# Antibody Fv design against a Pseudogymnoascus acetyltransferase domain protein

The starting design was an antibody Fv modelled against helices, strands and loops of a maltose/galactoside acetyltransferase domain-containing protein from Pseudogymnoascus. All structures and binding effects were computed, not measured.

Target sequence: MASALEHLNVRDLTKEELDAATECERQIADLKFIPSIDGHDVCDDPTRLGIASEAFYKKFNPWSKMGGRNIQLQAFRFDKRAKLPMYGGSMLFIPTVITGSATIAGQALKVGSYVELTSDVTVEPQVCCLVFRAN

Starting design: VH: QVQLVQSGAEVKKPGASVKVSCKAFGYSTDFSPTHWVRQAPGQGLEWVGWIHPEEGDTNYAQKFQGRVTMTRDTSISTAYMELSRLRSDDTAVYYCARGLGFNNFLIIWGQGTMVTVSS VL: DIQMTQSPSSVSASVGDRVTIACRASESVYNYLNWYQQRPGKAPQLLIYAATRLQSGVPSRFSGSGSGTDFTLTINSLQPEDFATYYCQQDNSDSYTFGGGTKLEIK

Modelled complex:
Amino acid sequence: MASALEHLNVRDLTKEELDAATECERQIADLKFIPSIDGHDVCDDPTRLGIASEAFYKKFNPWSKMGGRNIQLQAFRFDKRAKLPMYGGSMLFIPTVITGSATIAGQALKVGSYVELTSDVTVEPQVCCLVFRAN
Amino acid sequence: QVQLVQSGAEVKKPGASVKVSCKAFGYSTDFSPTHWVRQAPGQGLEWVGWIHPEEGDTNYAQKFQGRVTMTRDTSISTAYMELSRLRSDDTAVYYCARGLGFNNFLIIWGQGTMVTVSS
Amino acid sequence: DIQMTQSPSSVSASVGDRVTIACRASESVYNYLNWYQQRPGKAPQLLIYAATRLQSGVPSRFSGSGSGTDFTLTINSLQPEDFATYYCQQDNSDSYTFGGGTKLEIK
């Protein structure tokens, strides 16, 4: 019987990717974030998010990491425990700011890495993140 | 501000091909796929396909498989859609559209290109 | 491809009315559902993304609701500039399917 706690696929960002993700977060920090039905806050300005994420996208290249599928970017804020639903497909979860002992599926989050997800997970606060979704 | 500017109207006979261009201007944030959407006179919007600007990958609606080819020239920020073996029911306005950044909501639309196929 | 069905195909309403437009997907698209407005002779414009989120600059009289397969666009207090055709569109899959459209005519 497999353990109740499964290992997540965690990858390191390169320095260039991390620097770009940090800059993206600085540009979006003051944008409008609104509550979602799932309990986390989501950036409600896709135009500004798109502009702010350009440098990160070019370095990170989510197309190559996710097989060139329909990819969408979201930015989230987890100020309390909340679910992150998969809605099918896959996700790349990139923490950009962590306060305290944030976790995803019980595993500690770290700025400078990203997590590959293929199922719904629970996120423990406090974390700001970028999420690529592919279906 | 980003704009999409399309090539001019085309009149074609059945059996011919048409190639429509879509050039992006402004700040270079174009790393979302470029979509092609058509609209026959008095009808609704119909998705034709997309092409990824850097990777060149394409995906076409099943209806257009084998008749549509999408290409791009990254040096001039231009995407192309070519539709072959034209028939009268291909008469439509053809739009290019794309998201901004990685948001694939179709935020930016070209002005449309009227393609008329008549005997 | 995921099929998107809109109803009604057309509606006549007066300025100030509340109008509701439905969109149904042939399979779950979760919240990957967008709404577009197209005024006569113009290219479509994004109105709502992710089922419920207003695009920047869209008046608060517009709202979206639903998830999964059933979605609704609501216009509260209809204005003359809202005379247009409205399309839902899913972006859950690689094939970006549109609904058939709903033409809103102002009496």

Numbering is sequential along each chain, and binder residues are marked heavy or light. Heavy Phe102 of CDR-H3 sat in a hydrophobic patch that included target Tyr57, Trp63, Leu73 and Phe132, while other residues of that loop covered target Pro46. CDR-H1 lay along target Glu54, Tyr57 and Lys58, and CDR-H2 met target Trp63. CDR-L1 rested on target Tyr87, and CDR-L3 made polar contacts around target Arg69 and Asn70.

1. The first candidate carried light Y30P, replacing a CDR-L1 tyrosine that lay against target Tyr87. The computed verdict was strongly detrimental, and the starting design remained the current lead. The variant could not be placed on the target with confidence, so its contacts were unknown. Proline removes the aromatic ring and restricts the backbone, and either change may have unsettled the loop.

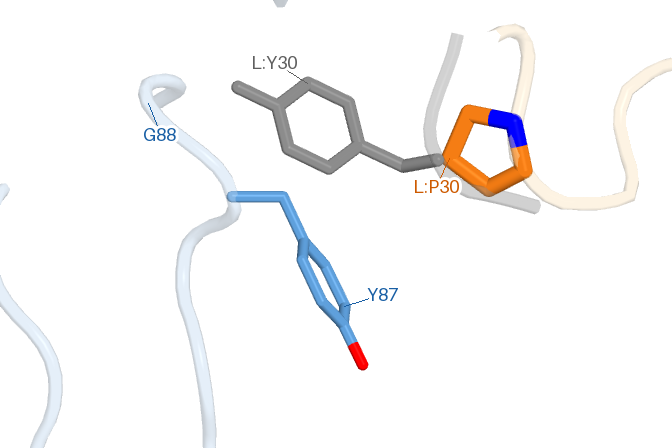
Light Y30P near target Tyr87 and Gly88, with the old side chain in gray, the new one in orange and target residues in blue. Only one of the repeated predictions is pictured each time, with dashes for its possible hydrogen bonds; the description keeps to bonds found in a majority of the models.

2. Heavy G101F, F102L and N103Q were made together in CDR-H3. Heavy Gly101 had only grazed target Gly50, heavy Phe102 had occupied the hydrophobic patch, and heavy Asn103 had touched target Pro46 and hydrogen-bonded to its backbone. These replacements were expected to raise affinity for the target, and the candidate became the current lead. Heavy Phe101 covered target Gly50 and Ile51, and heavy Gln103 stayed against target Pro46. Heavy Leu102 contacted target Tyr57 and Leu73, pairing with the latter through a backbone hydrogen bond. Elsewhere, light Asn92 gained a hydrogen bond to target Arg133, while bonds to target Asn70 were lost. Covering the helix at a glycine, which leaves room for a large side chain, may have helped, but no replacement could be credited alone.

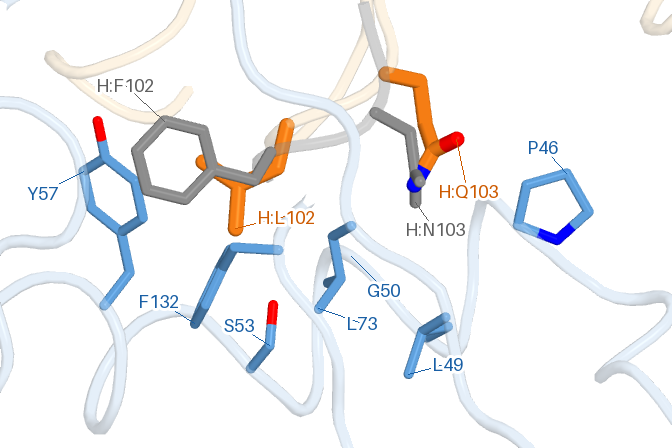
Heavy F102L and N103Q with target Pro46, Tyr57, Leu73 and Phe132.

3. Light Y32F removed the hydroxyl from a tyrosine that touched target Gln72 and Arg133 and hydrogen-bonded to the arginine. With this replacement, the binder was expected to bind much more tightly, and it was carried forward. Light Phe32 kept both neighbours, gave up the hydrogen bond and also reached target Tyr87. The plain ring probably settled better between these side chains, with no hydroxyl to strip of water and accommodate.

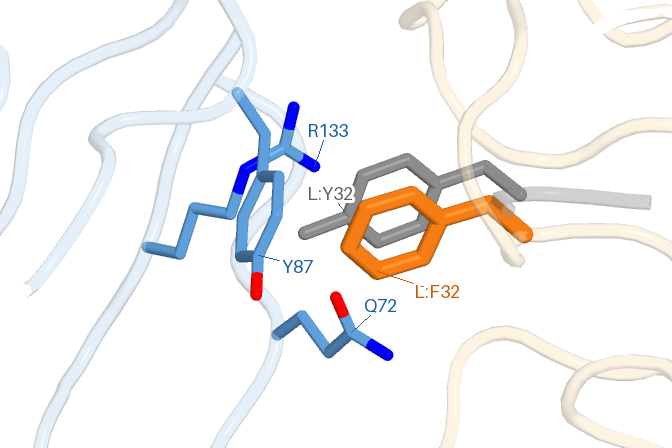
Light Y32F with target Gln72, Tyr87 and Arg133.

4. This candidate combined heavy F31W, F101L and Q103L with light Y49I. Heavy Phe31 had rested on target Tyr57 and Lys58, and heavy Phe101 on target Gly50 and Ile51. Heavy Gln103 and the framework residue light Tyr49 had both met target Pro46. Taken together, the replacements appeared to strongly disfavor modelled binding, and none was kept. All four positions retained those neighbours. Heavy Trp31 added backbone hydrogen bonds to target Tyr57 and Trp63, and heavy Leu101 reached target Glu54. However, heavy Trp50 left target Asn70, and light Asn92 lost its bond to target Arg133. The contacts did not readily explain so large a drop.

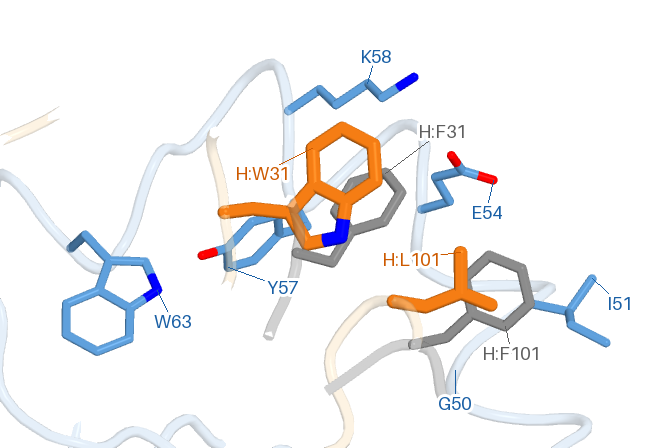
Heavy F101L and F31W with target Gly50, Ile51, Glu54, Tyr57, Lys58 and Trp63.

5. Light D94T replaced a CDR-L3 aspartate that hydrogen-bonded to the backbone of target Asn70. The prediction for this variant was detrimental, so the current lead stood. Light Thr94 only brushed target Asn135, and a bond regained between heavy Asn104 and target Asn70 apparently did not compensate. Aspartate probably suited this site both as a hydrogen-bond acceptor and as a negative charge near target Arg69, its salt-bridge partner in the starting design.

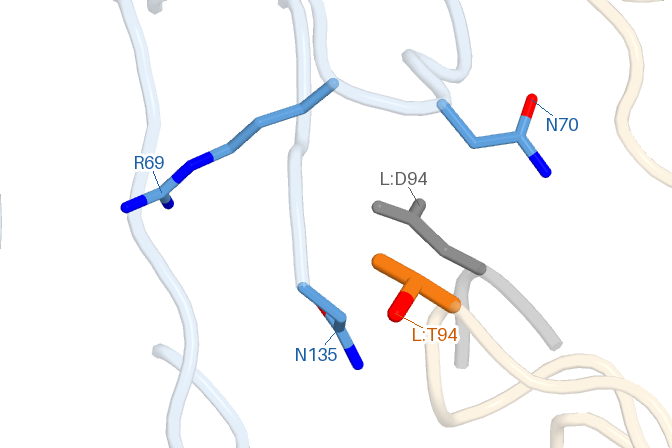
Light D94T with target Arg69, Asn70 and Asn135.

6. Light N92L replaced an asparagine that hydrogen-bonded to target Arg133 through its side chain and to target Asn135 through its backbone. The replacement was expected to raise affinity and joined the current lead. Light Leu92 kept the backbone bond and leaned on target Tyr87, while heavy Phe31, His52 and Leu102 gained contact with target Trp63. As at light position 32, nonpolar contact with target Tyr87 seemed worth more than a hydrogen bond to target Arg133, although the heavy-chain adjustments may have contributed.

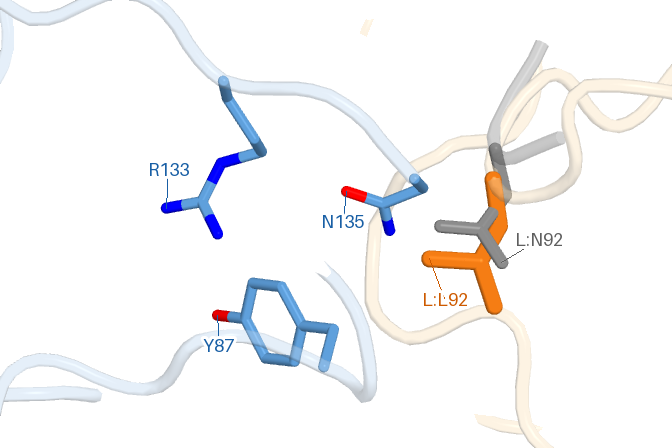
Light N92L with target Tyr87, Arg133 and Asn135.

7. Heavy Y27F, N104V and F105R were tried together. Heavy Tyr27 had hydrogen-bonded to target Glu54, heavy Asn104 had touched target Gln72, and heavy Phe105 had covered target Pro46. With these replacements, the binder was expected to bind about as tightly, and the current lead was unchanged. Heavy Phe27 made no lasting contact, heavy Val104 still met target Gln72, and heavy Arg105 scarcely reached target Pro46. Light Tyr49 and Arg53 also slipped off target Pro46 and Ile34, respectively. Either the lost contacts mattered little or opposing effects cancelled.

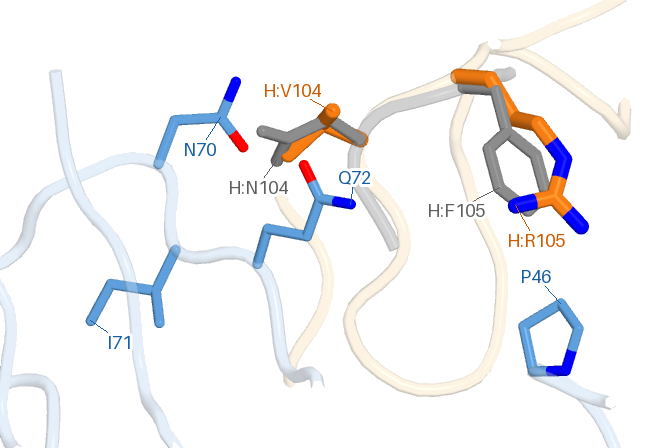
Heavy N104V and F105R with target Pro46, Asn70, Ile71 and Gln72.

8. Heavy E55F and Q103N were combined with light F32Y. Heavy Glu55 had no consistent partner, heavy Gln103 touched target Pro46 and by now hydrogen-bonded to the backbone of target Leu73, and light Phe32 lay against target Tyr87 and Arg133. As a set, the replacements appeared to disfavor predicted binding sharply, and they were dropped. Heavy Phe55 reached target Trp63, the shorter heavy Asn103 only skimmed its partners, and light Tyr32 bonded to target Arg133 again. Undoing the replacement from candidate 3 was a likely cause, perhaps compounded by the lost reach at heavy position 103, but the effects were not separated.

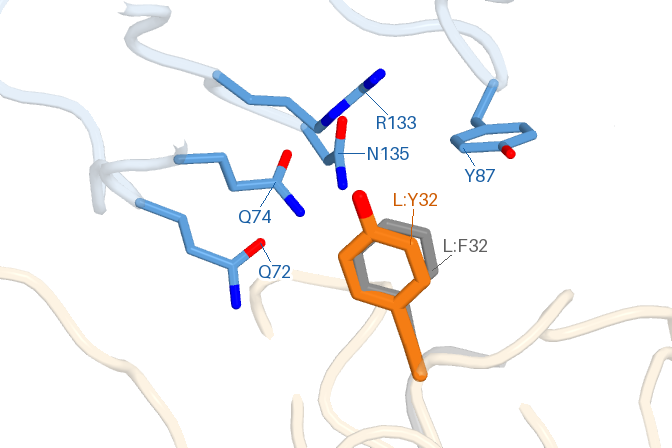
Light F32Y with target Gln72, Gln74, Tyr87, Arg133 and Asn135.

9. Heavy Q103F changed only the glutamine that spanned target Pro46 and the backbone of target Leu73. The computed verdict was strongly detrimental, and the glutamine stayed. Heavy Phe103 contacted target Pro46, Leu49 and Leu73 without the hydrogen bond, and heavy Phe101 lost touch with target Thr47. The ring may have covered a polar backbone group without satisfying it, a cost that added hydrophobic contact did not seem to repay.

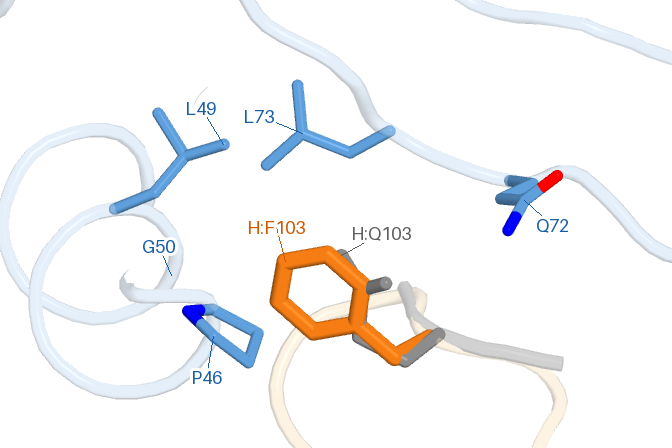
Heavy Q103F with target Pro46, Leu49 and Leu73.

10. Light Y96F removed a CDR-L3 hydroxyl that hydrogen-bonded to target Asn70. The replacement was expected to leave affinity roughly intact and was not adopted. Light Phe96 made only glancing contact with that asparagine. The bond probably offered little net benefit, as is common when water can serve both partners equally well.

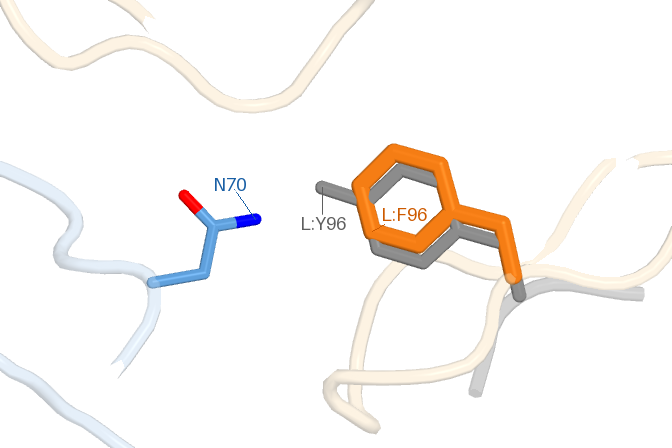
Light Y96F with target Asn70.

11. This candidate combined heavy F31Y, F101R and F105W with light N31Q. Heavy Phe31 had touched target Tyr57, Lys58 and Trp63, heavy Phe101 had covered target Thr47, Gly50 and Ile51, and heavy Phe105 had met target Pro46. Light Asn31 had no regular partner. With these replacements, the binder was expected to bind more tightly, and it became the current lead. Heavy Tyr31 and Trp105 kept their predecessors' neighbours, and heavy Arg101 lay across target Gly50 and Ile51. New hydrogen bonds joined light Gln31 to target Tyr87 and heavy Thr29 to target Glu54. The glutamine's longer reach or the broader ring over the proline may have helped, though neither was tested alone.

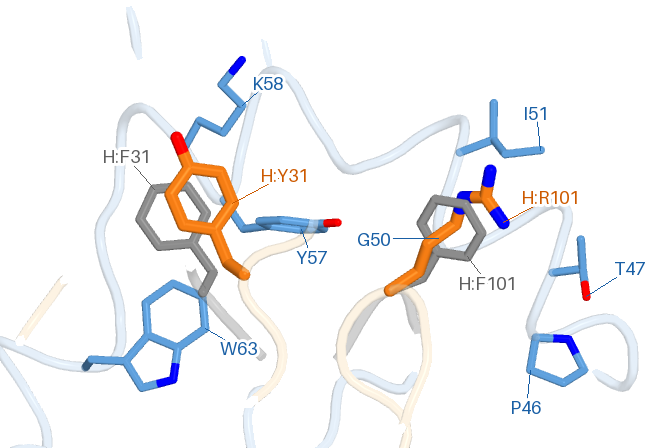
Heavy F101R and F31Y with target Gly50, Ile51, Tyr57, Lys58 and Trp63.

12. Light R53Y replaced a CDR-L2 arginine that rested on target Ile34 and formed a salt bridge with target Asp44. Taken on its own, it appeared to disfavor modelled binding, and the arginine was retained. Light Tyr53 still met target Ile34 but had no charge to pair with the aspartate. Hydrogen bonds from heavy Thr29 to target Glu54 and from heavy Gln103 to target Leu73 also disappeared. The lost salt bridge was the most direct explanation, though these more distant changes may have added to it.

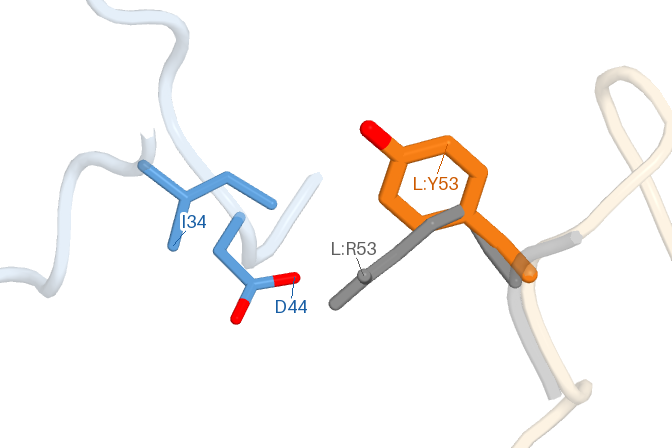
Light R53Y with target Ile34 and Asp44.

13. Heavy Y31F restored the original residue where tyrosine had touched target Tyr57, Lys58 and Trp63. The predicted effect was inconsequential, and the current lead kept its tyrosine. Heavy Phe31 held the same neighbours, although heavy Thr29 lost its bond to target Glu54. This suggested that neither the hydroxyl nor that bond mattered much, and that the gain in candidate 11 came from among its other replacements.

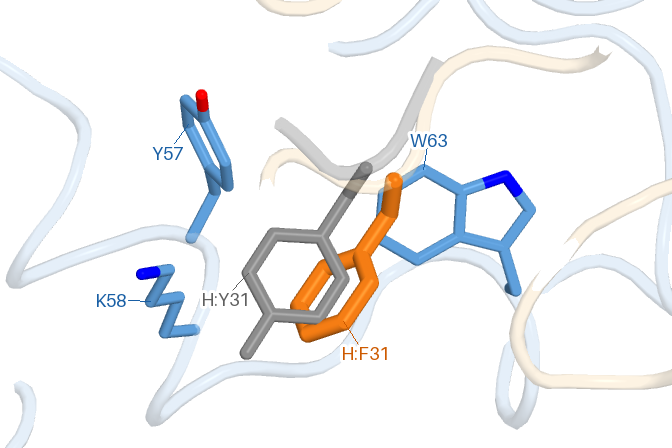
Heavy Y31F with target Tyr57, Lys58 and Trp63.

14. Heavy L102W replaced the leucine that sat among target Tyr57, Trp63, Leu73 and Phe132 and paired with the backbone of target Leu73. The replacement was expected to lower affinity and was not kept. Heavy Trp102 hydrogen-bonded to target Ser53 and touched target Glu54, Tyr57 and Leu73, but lost the backbone pairing and the contacts with target Trp63 and Phe132. Heavy Tyr27 also left target Glu54, and heavy Tyr31 left target Trp63. The indole was probably too bulky to sit where leucine had.

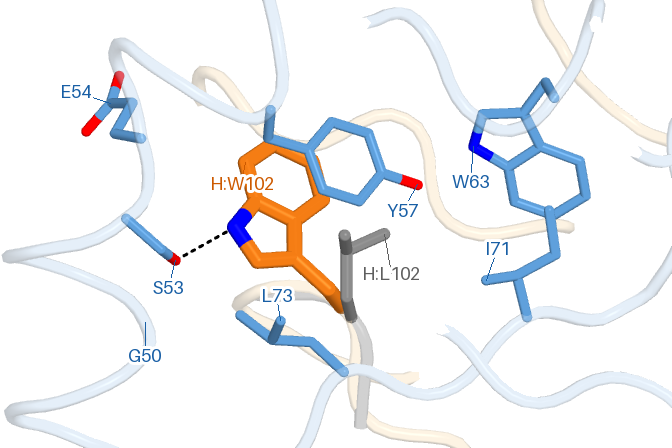
Heavy L102W with target Ser53, Glu54, Tyr57, Trp63 and Leu73.

The best design overall was candidate 11, which had a confidently modelled interface and was predicted to bind far better than the starting design. Relative to the start, it carried heavy F31Y, G101R, F102L, N103Q and F105W, and light N31Q, Y32F and N92L.

Final design: VH: QVQLVQSGAEVKKPGASVKVSCKAFGYSTDYSPTHWVRQAPGQGLEWVGWIHPEEGDTNYAQKFQGRVTMTRDTSISTAYMELSRLRSDDTAVYYCARGLRLQNWLIIWGQGTMVTVSS VL: DIQMTQSPSSVSASVGDRVTIACRASESVYQFLNWYQQRPGKAPQLLIYAATRLQSGVPSRFSGSGSGTDFTLTINSLQPEDFATYYCQQDLSDSYTFGGGTKLEIK

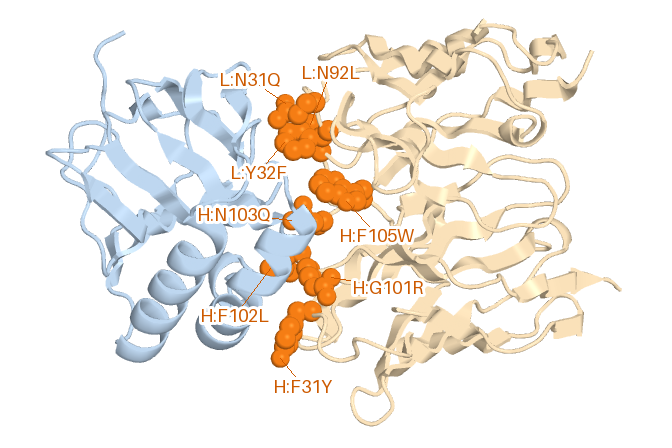
The final complex, with the target in pale blue, the binder in pale orange and side chains that differ from the start as orange spheres.

On the heavy chain, the predictions favored a CDR-H3 that fitted the hydrophobic patch while bonding to the backbone of target Leu73. That meant a medium-sized hydrophobic residue at heavy 102, where leucine outdid tryptophan, and a long polar one at heavy 103, where glutamine far outdid phenylalanine. Heavy 31 accepted phenylalanine or tyrosine about equally. Arginine at heavy 101 and tryptophan at heavy 105 covered the target helix, but were supported only in combination with other replacements.

On the light chain, the predictions favored aromatic and nonpolar side chains around target Tyr87, namely light Tyr30, Leu92 and especially Phe32. They also favored complementary charges, with light Arg53 facing target Asp44 and light Asp94 facing target Arg69. They argued against neutralizing either charge, against proline at light 30 and against a hydroxyl at light 32. Added contacts alone were a poor guide, since several candidates gained a hydrogen bond or a hydrophobic neighbour and were still predicted to bind less well.